Researcher: The target is a cytotoxin from Planococcaceae, possibly just one domain of it: MFELEITNKFKKSYKKFHKNEQKAVSEALKLLATAPPFQPSLRTKRIEGTKSTFEATPNINIRISWEYSQTAEQTLILRNCGHHHDLLRNP

The starting minibinder is: QLDEEDYEIEEAMDDENTSDEDFAFLFKRRLRRMLYADYARLVAAGAGDDTYSPDGHSLAQLRRLLRIIAQSPEEEAADDERFRRILRAR

Structure prediction before any mutation:
């Protein structure tokens, strides 16, 4: 299982979500942490225009941006979360 | 059903005075509890170890994950004390 490094930006965005949206993010993170690139239900892909930032899709409305840590083994950096349009503006 | 600790974690995560470090700790503690709850639900439902859901974890996968994230008694006690300190500071 990958460790999760939670950024301040992710925290701020997460706290703005309603409880049901927070639950969807948490459910997606359980899957992401176990097999990040190979979870089809998360529709994992690299965000166009970035070197190494990926997105996961908890549901139709919500996105999580993340990257692999360059310094810590088996660690994912949670960059941001948000509604689809908002996330792509600030991945 | 909602556990008293789950309510306490949620309240502490929502608290404006909770530091970024404590928020990250609480977030990971909650995620660990969700994994244990998922395991317990599959056991109660009688799921087989070799059953694999394309949308989630199987019982075998959860058992493996729980072994990977398992804490020693000393680690568990330290995490519990850190959690209690966060609650007392509120």
């Amino acid at each position: 299982m990958f460790e999760l490094e939670i950024t301040n930006k992710f925290k701020k965005s997460y706290k703005k979500f309603h409880k049901n949206e927070q639950k969807a993010v948490s459910e997606a993170l359980k899957l992401l942490a176990t097999a990040p690139p190979f979870q089809p239900s998360l529709r994992t892909k690299r965000i166009e225009g970035t070197k190494s930032t990926f997105e996961a899709t908890p549901n139709i409305n919500i996105r999580i941006s993340w990257e692999y840590s360059q310094t810590a083994e088996q660690t994912l950096i949670l960059r941001n979360c948000g509604h689809h349009h908002d996330l792509l503006r600030n991945p | 059903q909602l556990d008293e600790e789950d309510y306490e974690i949620e309240e502490a995560m929502d608290d404006e005075n909770t530091s970024d470090e404590d928020f990250a700790f609480l977030f990971k503690r909650r995620l660990r509890r969700m994994l244990y709850a998922d395991y317990a639900r599959l056991v109660a439902a009688g799921a087989g170890d070799d059953t694999y859901s394309p949308d989630g974890h199987s019982l075998a996968q959860l058992r493996r994950l729980l072994r990977i994230i398992a804490q020693s008694p000393e680690e568990e006690a330290a995490d519990d004390e850190r959690f209690r300190r966060i609650l007392r500071a509120r």

How does it sit on the target?

Modeller: The structures and effects here all come from computer prediction, with no laboratory measurement behind them. The binder's second helix is central: its Phe23 and Phe27 lie against target Ile6 and Tyr14, while its Leu31, Met34 and Leu35 follow the target helix bearing Ser26, Glu27 and Lys30. The first helix reaches target Tyr14, Lys15 and Lys19, and the third meets target Met1 and Thr34.

Researcher: Take that design as the reference until a candidate beats it. Binder Met34 rests against target Ser26 and Glu27. Is the effect of Met34Gln on affinity positive, negative, or null?

Modeller: Negative, by prediction. The candidate has no reliable placement, so its contacts are unknown, but a polar amide may cover this helix surface less well than methionine.

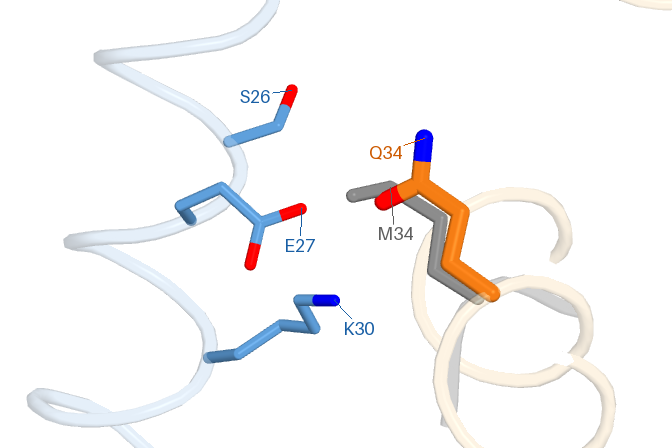
Met34Gln is shown with the old side chain in gray, the new one in orange, and target Ser26, Glu27 and Lys30 in blue. These views use one predicted model apiece and draw its polar contacts as dashes; only those that persist from model to model count as bonds in the text.

Researcher: Next along the second helix, Leu35 touches target Lys30. How should Leu35Ile rank against the reference?

Modeller: Level with it in predicted binding. Isoleucine still meets that lysine, whose hydrocarbon stem seems to accept either shape.

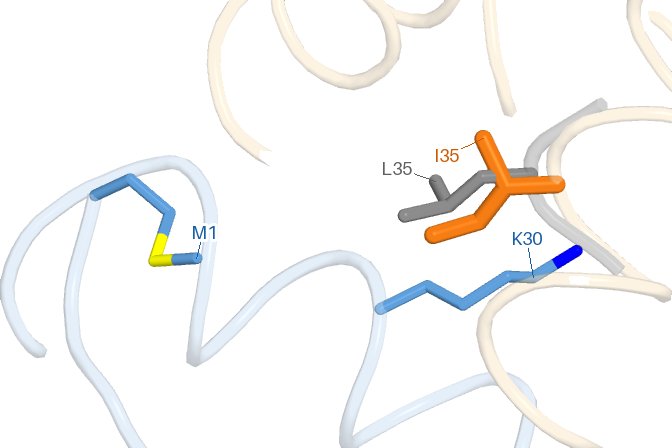
Leu35Ile is shown with target Met1 and Lys30.

Researcher: Binder Leu31 lies against target Ser26 and Lys30. What does Leu31Ala do to the strength of the complex?

Modeller: It is predicted to weaken it greatly. No dependable arrangement emerges. Alanine's methyl group probably leaves empty the space that leucine fills between the helices.

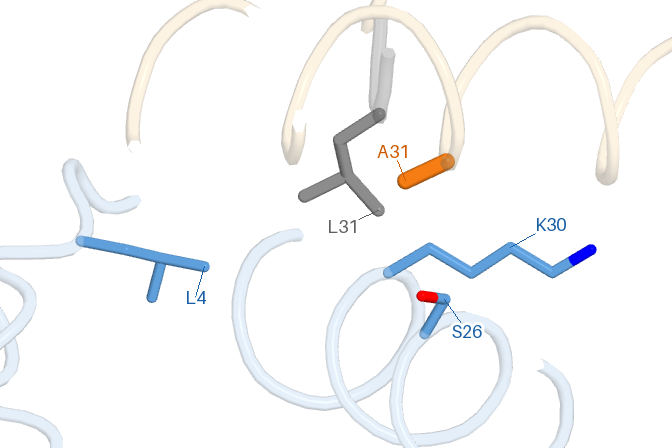
Leu31Ala appears beside target Leu4, Ser26 and Lys30.

Researcher: Back at binder Met34, over target Ser26 and Glu27, what's Met34Leu likely to do to binding?

Modeller: Likely nothing, as modelled. Leucine leans on target Lys30 instead, and binder Leu31 loses its contact with that lysine. Taken with glutamine, this suggests that nonpolar character matters more here than exact shape.

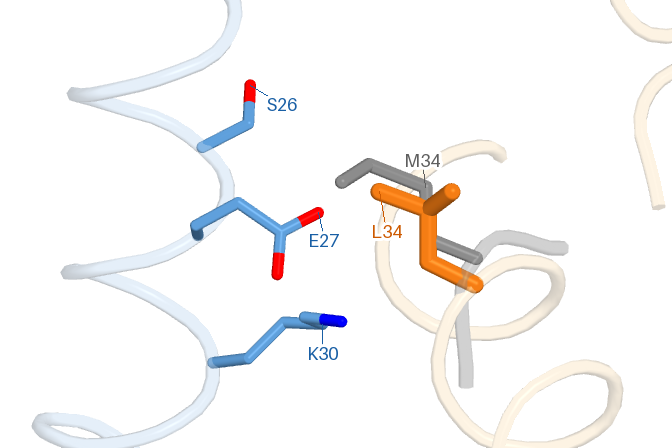
Met34Leu is shown with target Ser26, Glu27 and Lys30.

Researcher: Binder Phe23 sits among target Ile6, Lys11, Tyr14 and Lys15. Does binding get worse or better with Phe23Asp?

Modeller: Much worse, the prediction says, with no trustworthy pose. The lysines might seem to invite an acid, but their stems, together with the isoleucine and tyrosine, probably form a greasy site that a short carboxylate cannot fill.

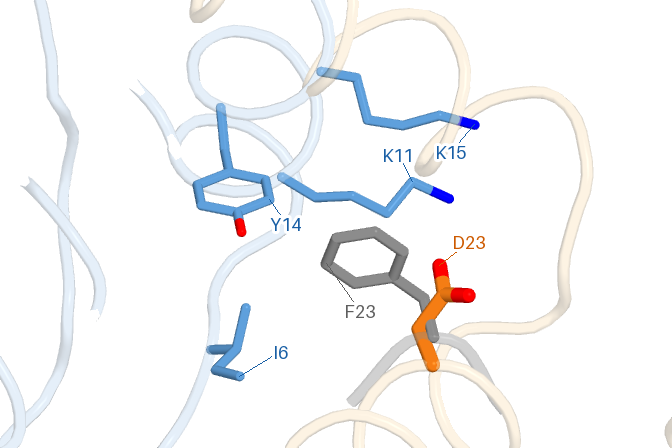
Phe23Asp is laid onto the earlier design's pose, beside target Ile6, Lys11, Tyr14 and Lys15.

Researcher: In the binder's first helix, Met13 touches target Tyr14 and makes a backbone hydrogen bond to target Lys15. Is Met13Tyr worse at binding than the reference?

Modeller: Yes, it is computed to be far worse. Its position on the target is uncertain. A bulky, rigid ring may not fit where flexible methionine does.

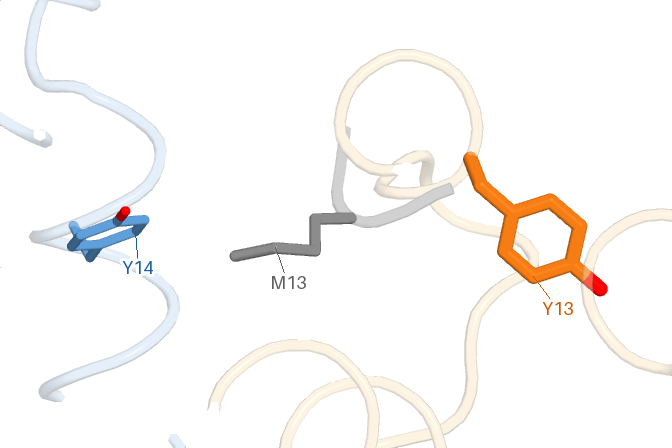
Met13Tyr is overlaid on the earlier design's pose, next to target Tyr14.

Researcher: Returning to binder Leu31, against target Ser26 and Lys30, is the effect of Leu31Gln positive, negative, or null?

Modeller: Strongly negative for predicted affinity, again without a reliable pose. Glutamine offers bulk that alanine lacks, so the position appears to need both size and hydrophobicity.

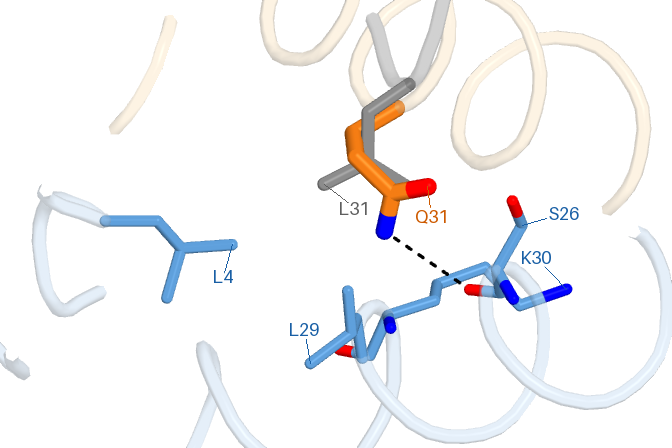
Leu31Gln appears with target Leu4, Ser26, Leu29 and Lys30.

Researcher: Ile68, in the binder's third helix, rests on target Met1. Where should Ile68Glu rank?

Modeller: Above the reference in predicted binding, so it is carried forward. Glutamate only grazes target Met1. Elsewhere, binder Lys28 gains a hydrogen bond to the backbone of target Leu4, in a strand, while binder Leu31 loses touch with target Lys30. The benefit may come indirectly, from a small shift in seating.

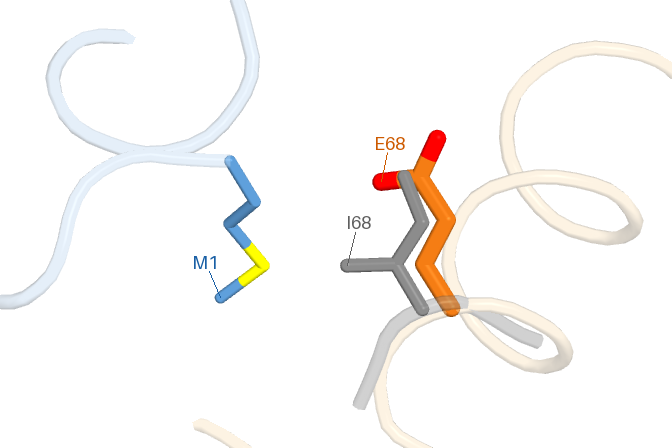
Ile68Glu is shown next to target Met1.

Researcher: Asp38, in the binder's second helix, forms a salt bridge with target Lys30 but lies near the like charge of target Glu27. What does Asp38Gln do to the strength of the complex?

Modeller: Nothing notable is predicted, so aspartate stays. Glutamine hydrogen-bonds to the lysine, and binder Leu35 picks up target Thr34. Losing an attraction and a repulsion together may roughly cancel.

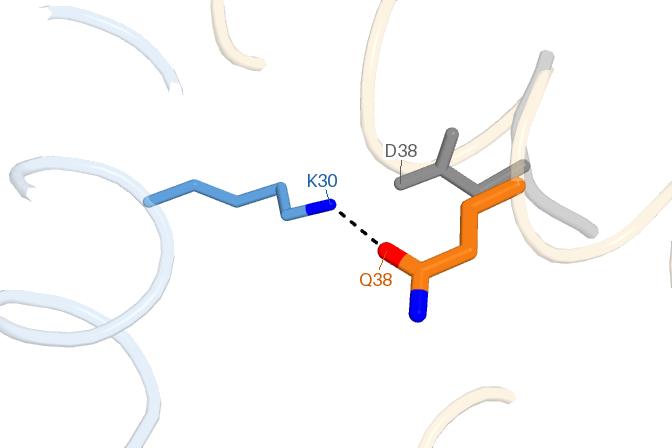
Asp38Gln appears beside target Lys30.

Researcher: Leu65, in the binder's third helix, contacts target Thr34. What's Leu65Ile likely to do to binding?

Modeller: Likely enhance it, by prediction, and it joins Ile68Glu in the reference. Isoleucine keeps the contact with target Thr34, which binder Leu35 now reaches too. Branching nearer the backbone may let the helices settle more snugly around that threonine.

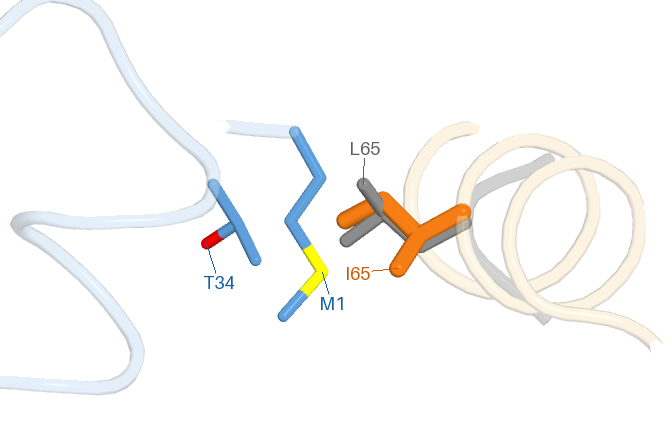
Leu65Ile is shown with target Met1 and Thr34.

Researcher: Asp55, in a binder loop, also pairs with target Lys30 and sits close to target Glu27. Does binding get worse or better with Asp55Gly?

Modeller: Much better, as computed, making this candidate the reference. Glycine only brushes target Glu27, Lys30 and Leu31. With binder Asp38 already pairing with the lysine, another acid may cost more in repulsion than it earns. Glycine could also let the loop bend more comfortably, and this substitution cannot separate those explanations.

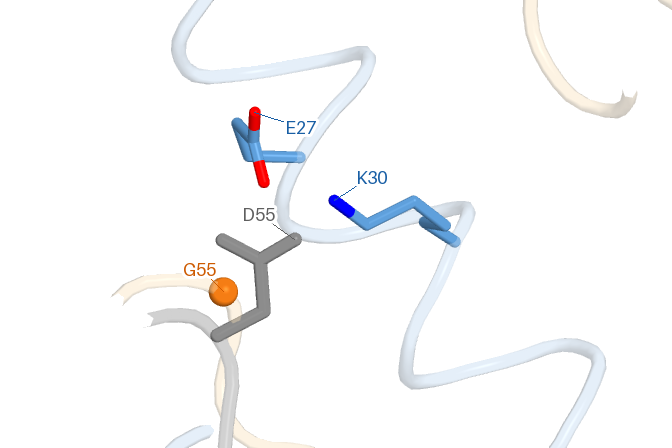
Asp55Gly appears with target Glu27 and Lys30.

Researcher: Asp14, in the binder's first helix, has a salt bridge to target Lys19. Is Asp14Ser worse at binding than the reference?

Modeller: Yes, predicted to be worse. Serine still hydrogen-bonds to the lysine, but a neutral hydroxyl probably cannot replace the attraction between opposite charges.

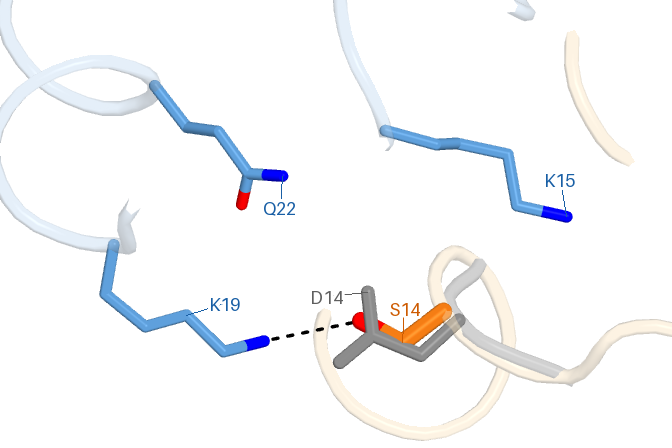
Asp14Ser is shown with target Lys15, Lys19 and Gln22.

Researcher: Binder Met13 still lies against target Tyr14. Is the effect of Met13Val on affinity positive, negative, or null?

Modeller: Negative, as modelled. Valine keeps touching the tyrosine, and binder Asp14 gains a hydrogen bond to target Gln22. However, binder Arg30 loses its hydrogen bond to target Tyr14, and binder Ala24 parts from target Ile6. Since both a larger and a smaller replacement fare worse, methionine's slender reach may be what fits.

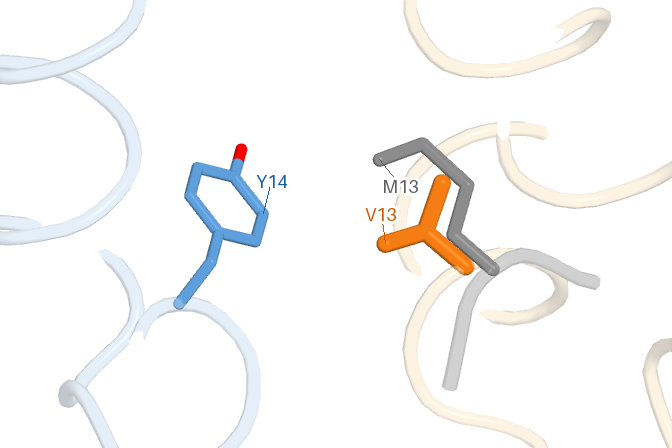
Met13Val appears next to target Tyr14.

Researcher: Binder Phe27 nestles against target Ile6, Phe10, Tyr14 and Leu29. How should Phe27Val rank?

Modeller: Level with the reference in predicted binding. Valine retains only target Ile6, and binder Lys28, Leu31 and His57 lose contacts with target Leu4, Ser26 and Leu31, respectively. New polar links may compensate: a salt bridge from binder Glu11 to target Lys19, a hydrogen bond from binder Asp14 to target Gln22, and a backbone hydrogen bond from binder Thr18 to target Lys11.

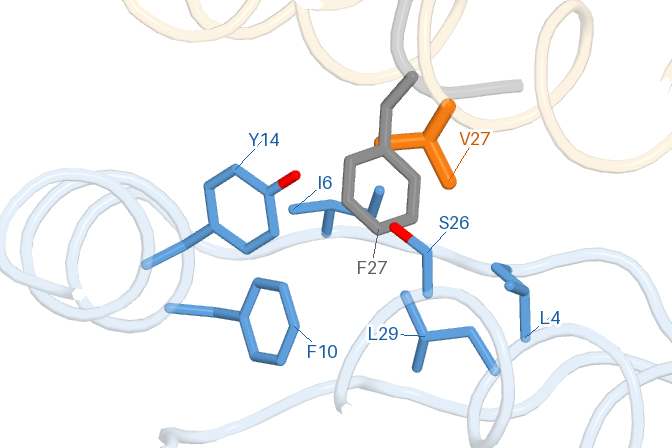
Phe27Val is shown among target Leu4, Ile6, Phe10, Tyr14, Ser26 and Leu29.

Researcher: Binder Leu35 now touches target Met1 and Lys30. What does Leu35Met do to the strength of the complex?

Modeller: Nothing notable in the prediction. Methionine keeps those partners, though binder Asp15 loses a backbone hydrogen bond to target Lys15. As with isoleucine, a nonpolar side chain of similar size seems sufficient.

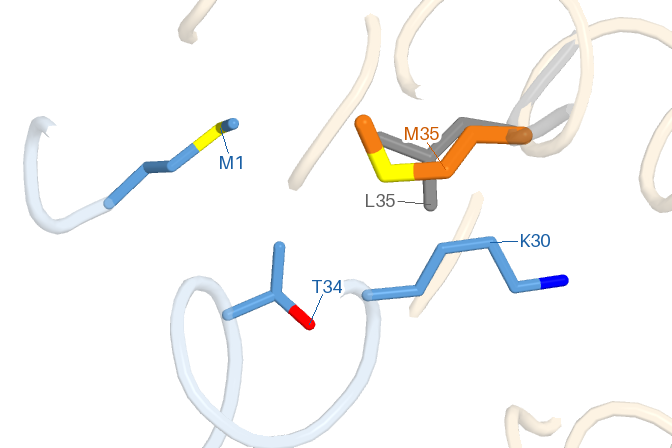
Leu35Met appears with target Met1, Lys30 and Thr34.

Researcher: Thr18, in the loop after the binder's first helix, scarcely reaches target Lys11. What's Thr18Trp likely to do to binding?

Modeller: It is expected to diminish it. The new residue makes a backbone hydrogen bond to that lysine, and binder Asp20 gains packing and a hydrogen bond with target Asn8. These added contacts do not explain the decline.

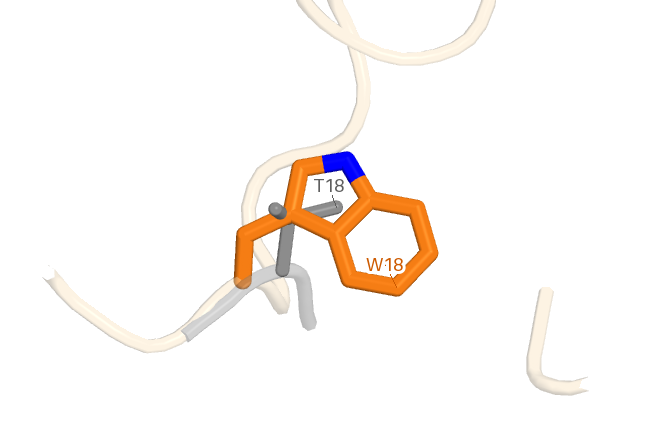
Thr18Trp is shown with no target residue close enough to be drawn.

Researcher: Consider binder Phe23 again, among target Ile6, Lys11, Tyr14 and Lys15. Does binding get worse or better with Phe23Glu?

Modeller: Far worse, by prediction, and the binder cannot be placed with any certainty. Glutamate reaches farther than aspartate, yet it apparently has the same problem of putting charge where nonpolar surface is needed.

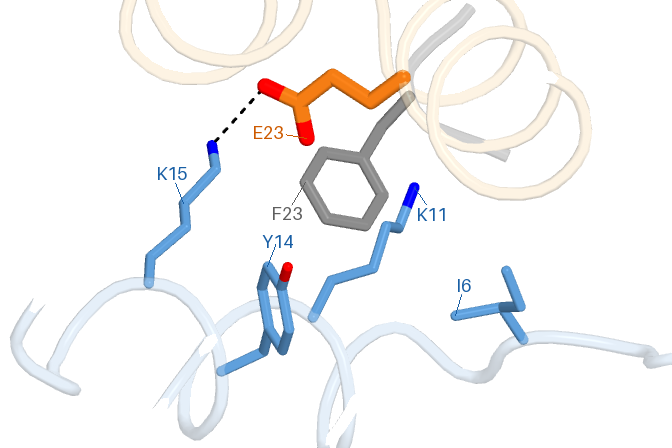
Phe23Glu appears among target Ile6, Lys11, Tyr14 and Lys15.

Researcher: With that phenylalanine in the same surroundings, is Phe23Tyr worse at binding than the reference?

Modeller: Yes, modelled as worse, though by less than the acids. Tyrosine keeps target Ile6 and Lys11 but loses target Tyr14 and Lys15. Binder Met13, Asp15 and Ala24 also lose their links to target Tyr14, Lys15 and Ile6, respectively. Farther along, binder Arg30 hydrogen-bonds to target Ser26 and binder Leu31 regains target Lys30. Accommodating the hydroxyl seems to push the binder away from the target's tyrosine.

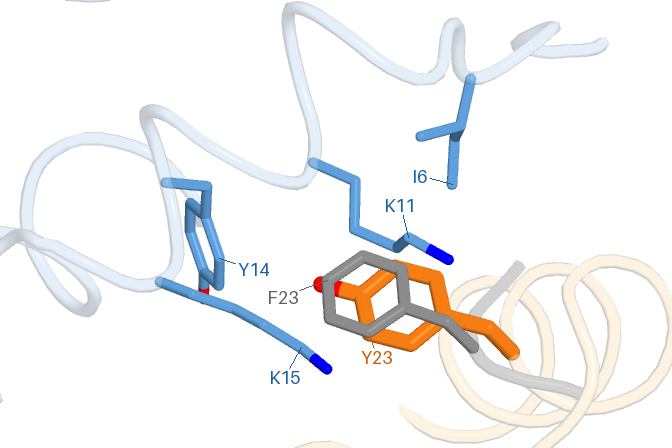
Phe23Tyr is shown with target Ile6, Lys11, Tyr14 and Lys15.

Researcher: Binder Phe27 still meets target Ile6, Phe10, Tyr14 and Leu29. Is the effect of Phe27Ile on affinity positive, negative, or null?

Modeller: Null, as computed. Isoleucine keeps only target Ile6, and binder Lys28 loses its bond to the backbone of target Leu4. Binder Glu11, Asp14 and Thr18 gain the same polar links as with valine, which may again offset the lost packing.

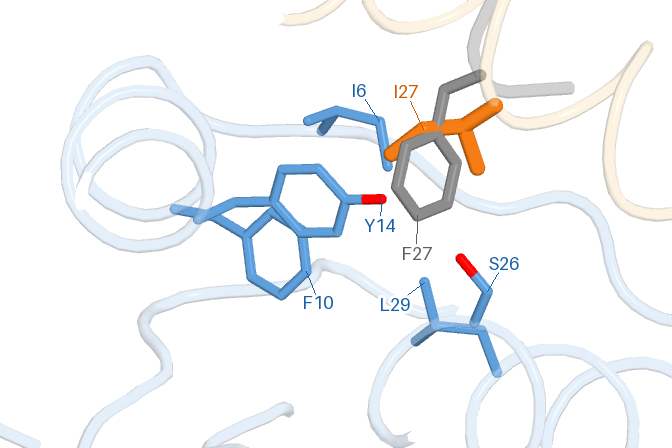
Phe27Ile appears among target Ile6, Phe10, Tyr14, Ser26 and Leu29.

Researcher: Which design ranks highest overall?

Modeller: The one carrying Ile68Glu, Leu65Ile and Asp55Gly. Its predicted binding is far better than the starting design's, and its interface is modelled with confidence. Its sequence is: QLDEEDYEIEEAMDDENTSDEDFAFLFKRRLRRMLYADYARLVAAGAGDDTYSPGGHSLAQLRRILREIAQSPEEEAADDERFRRILRAR

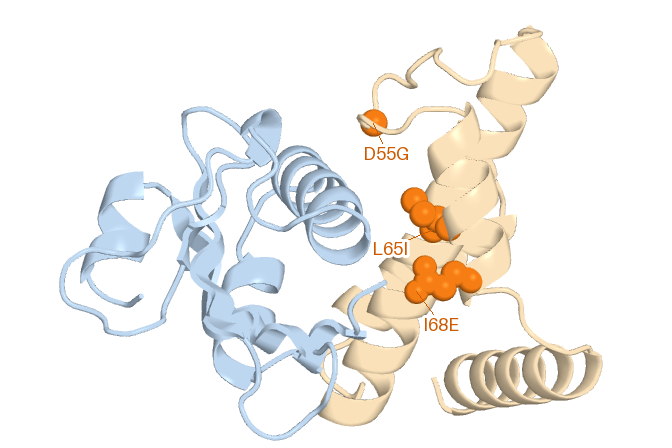
The whole final complex is shown with the target in pale blue, the binder in pale orange, and the side chains that differ from the start as orange spheres.

Researcher: What does this target want from a binder?

Modeller: The predictions favor well-fitted nonpolar side chains at binder positions 13, 23 and 31: methionine against target Tyr14, phenylalanine between target Ile6 and Tyr14, and leucine against target Ser26. Other positions allow some choice among hydrophobic residues. Binder position 34 accepts leucine, 35 accepts isoleucine or methionine, and 27 accepts valine or isoleucine despite its ring's broad contacts.

Charge depends on the neighbors. The predictions favor aspartate at binder position 14, facing target Lys19, but glycine over aspartate at 55, near target Glu27. In the third helix they prefer isoleucine at 65, against target Thr34, and glutamate at 68, which in the final design touches target Met1 and hydrogen-bonds to its backbone. They argue against acids or tyrosine at binder position 23, alanine or glutamine at 31, glutamine at 34, tyrosine or valine at 13, serine at 14, and tryptophan at 18.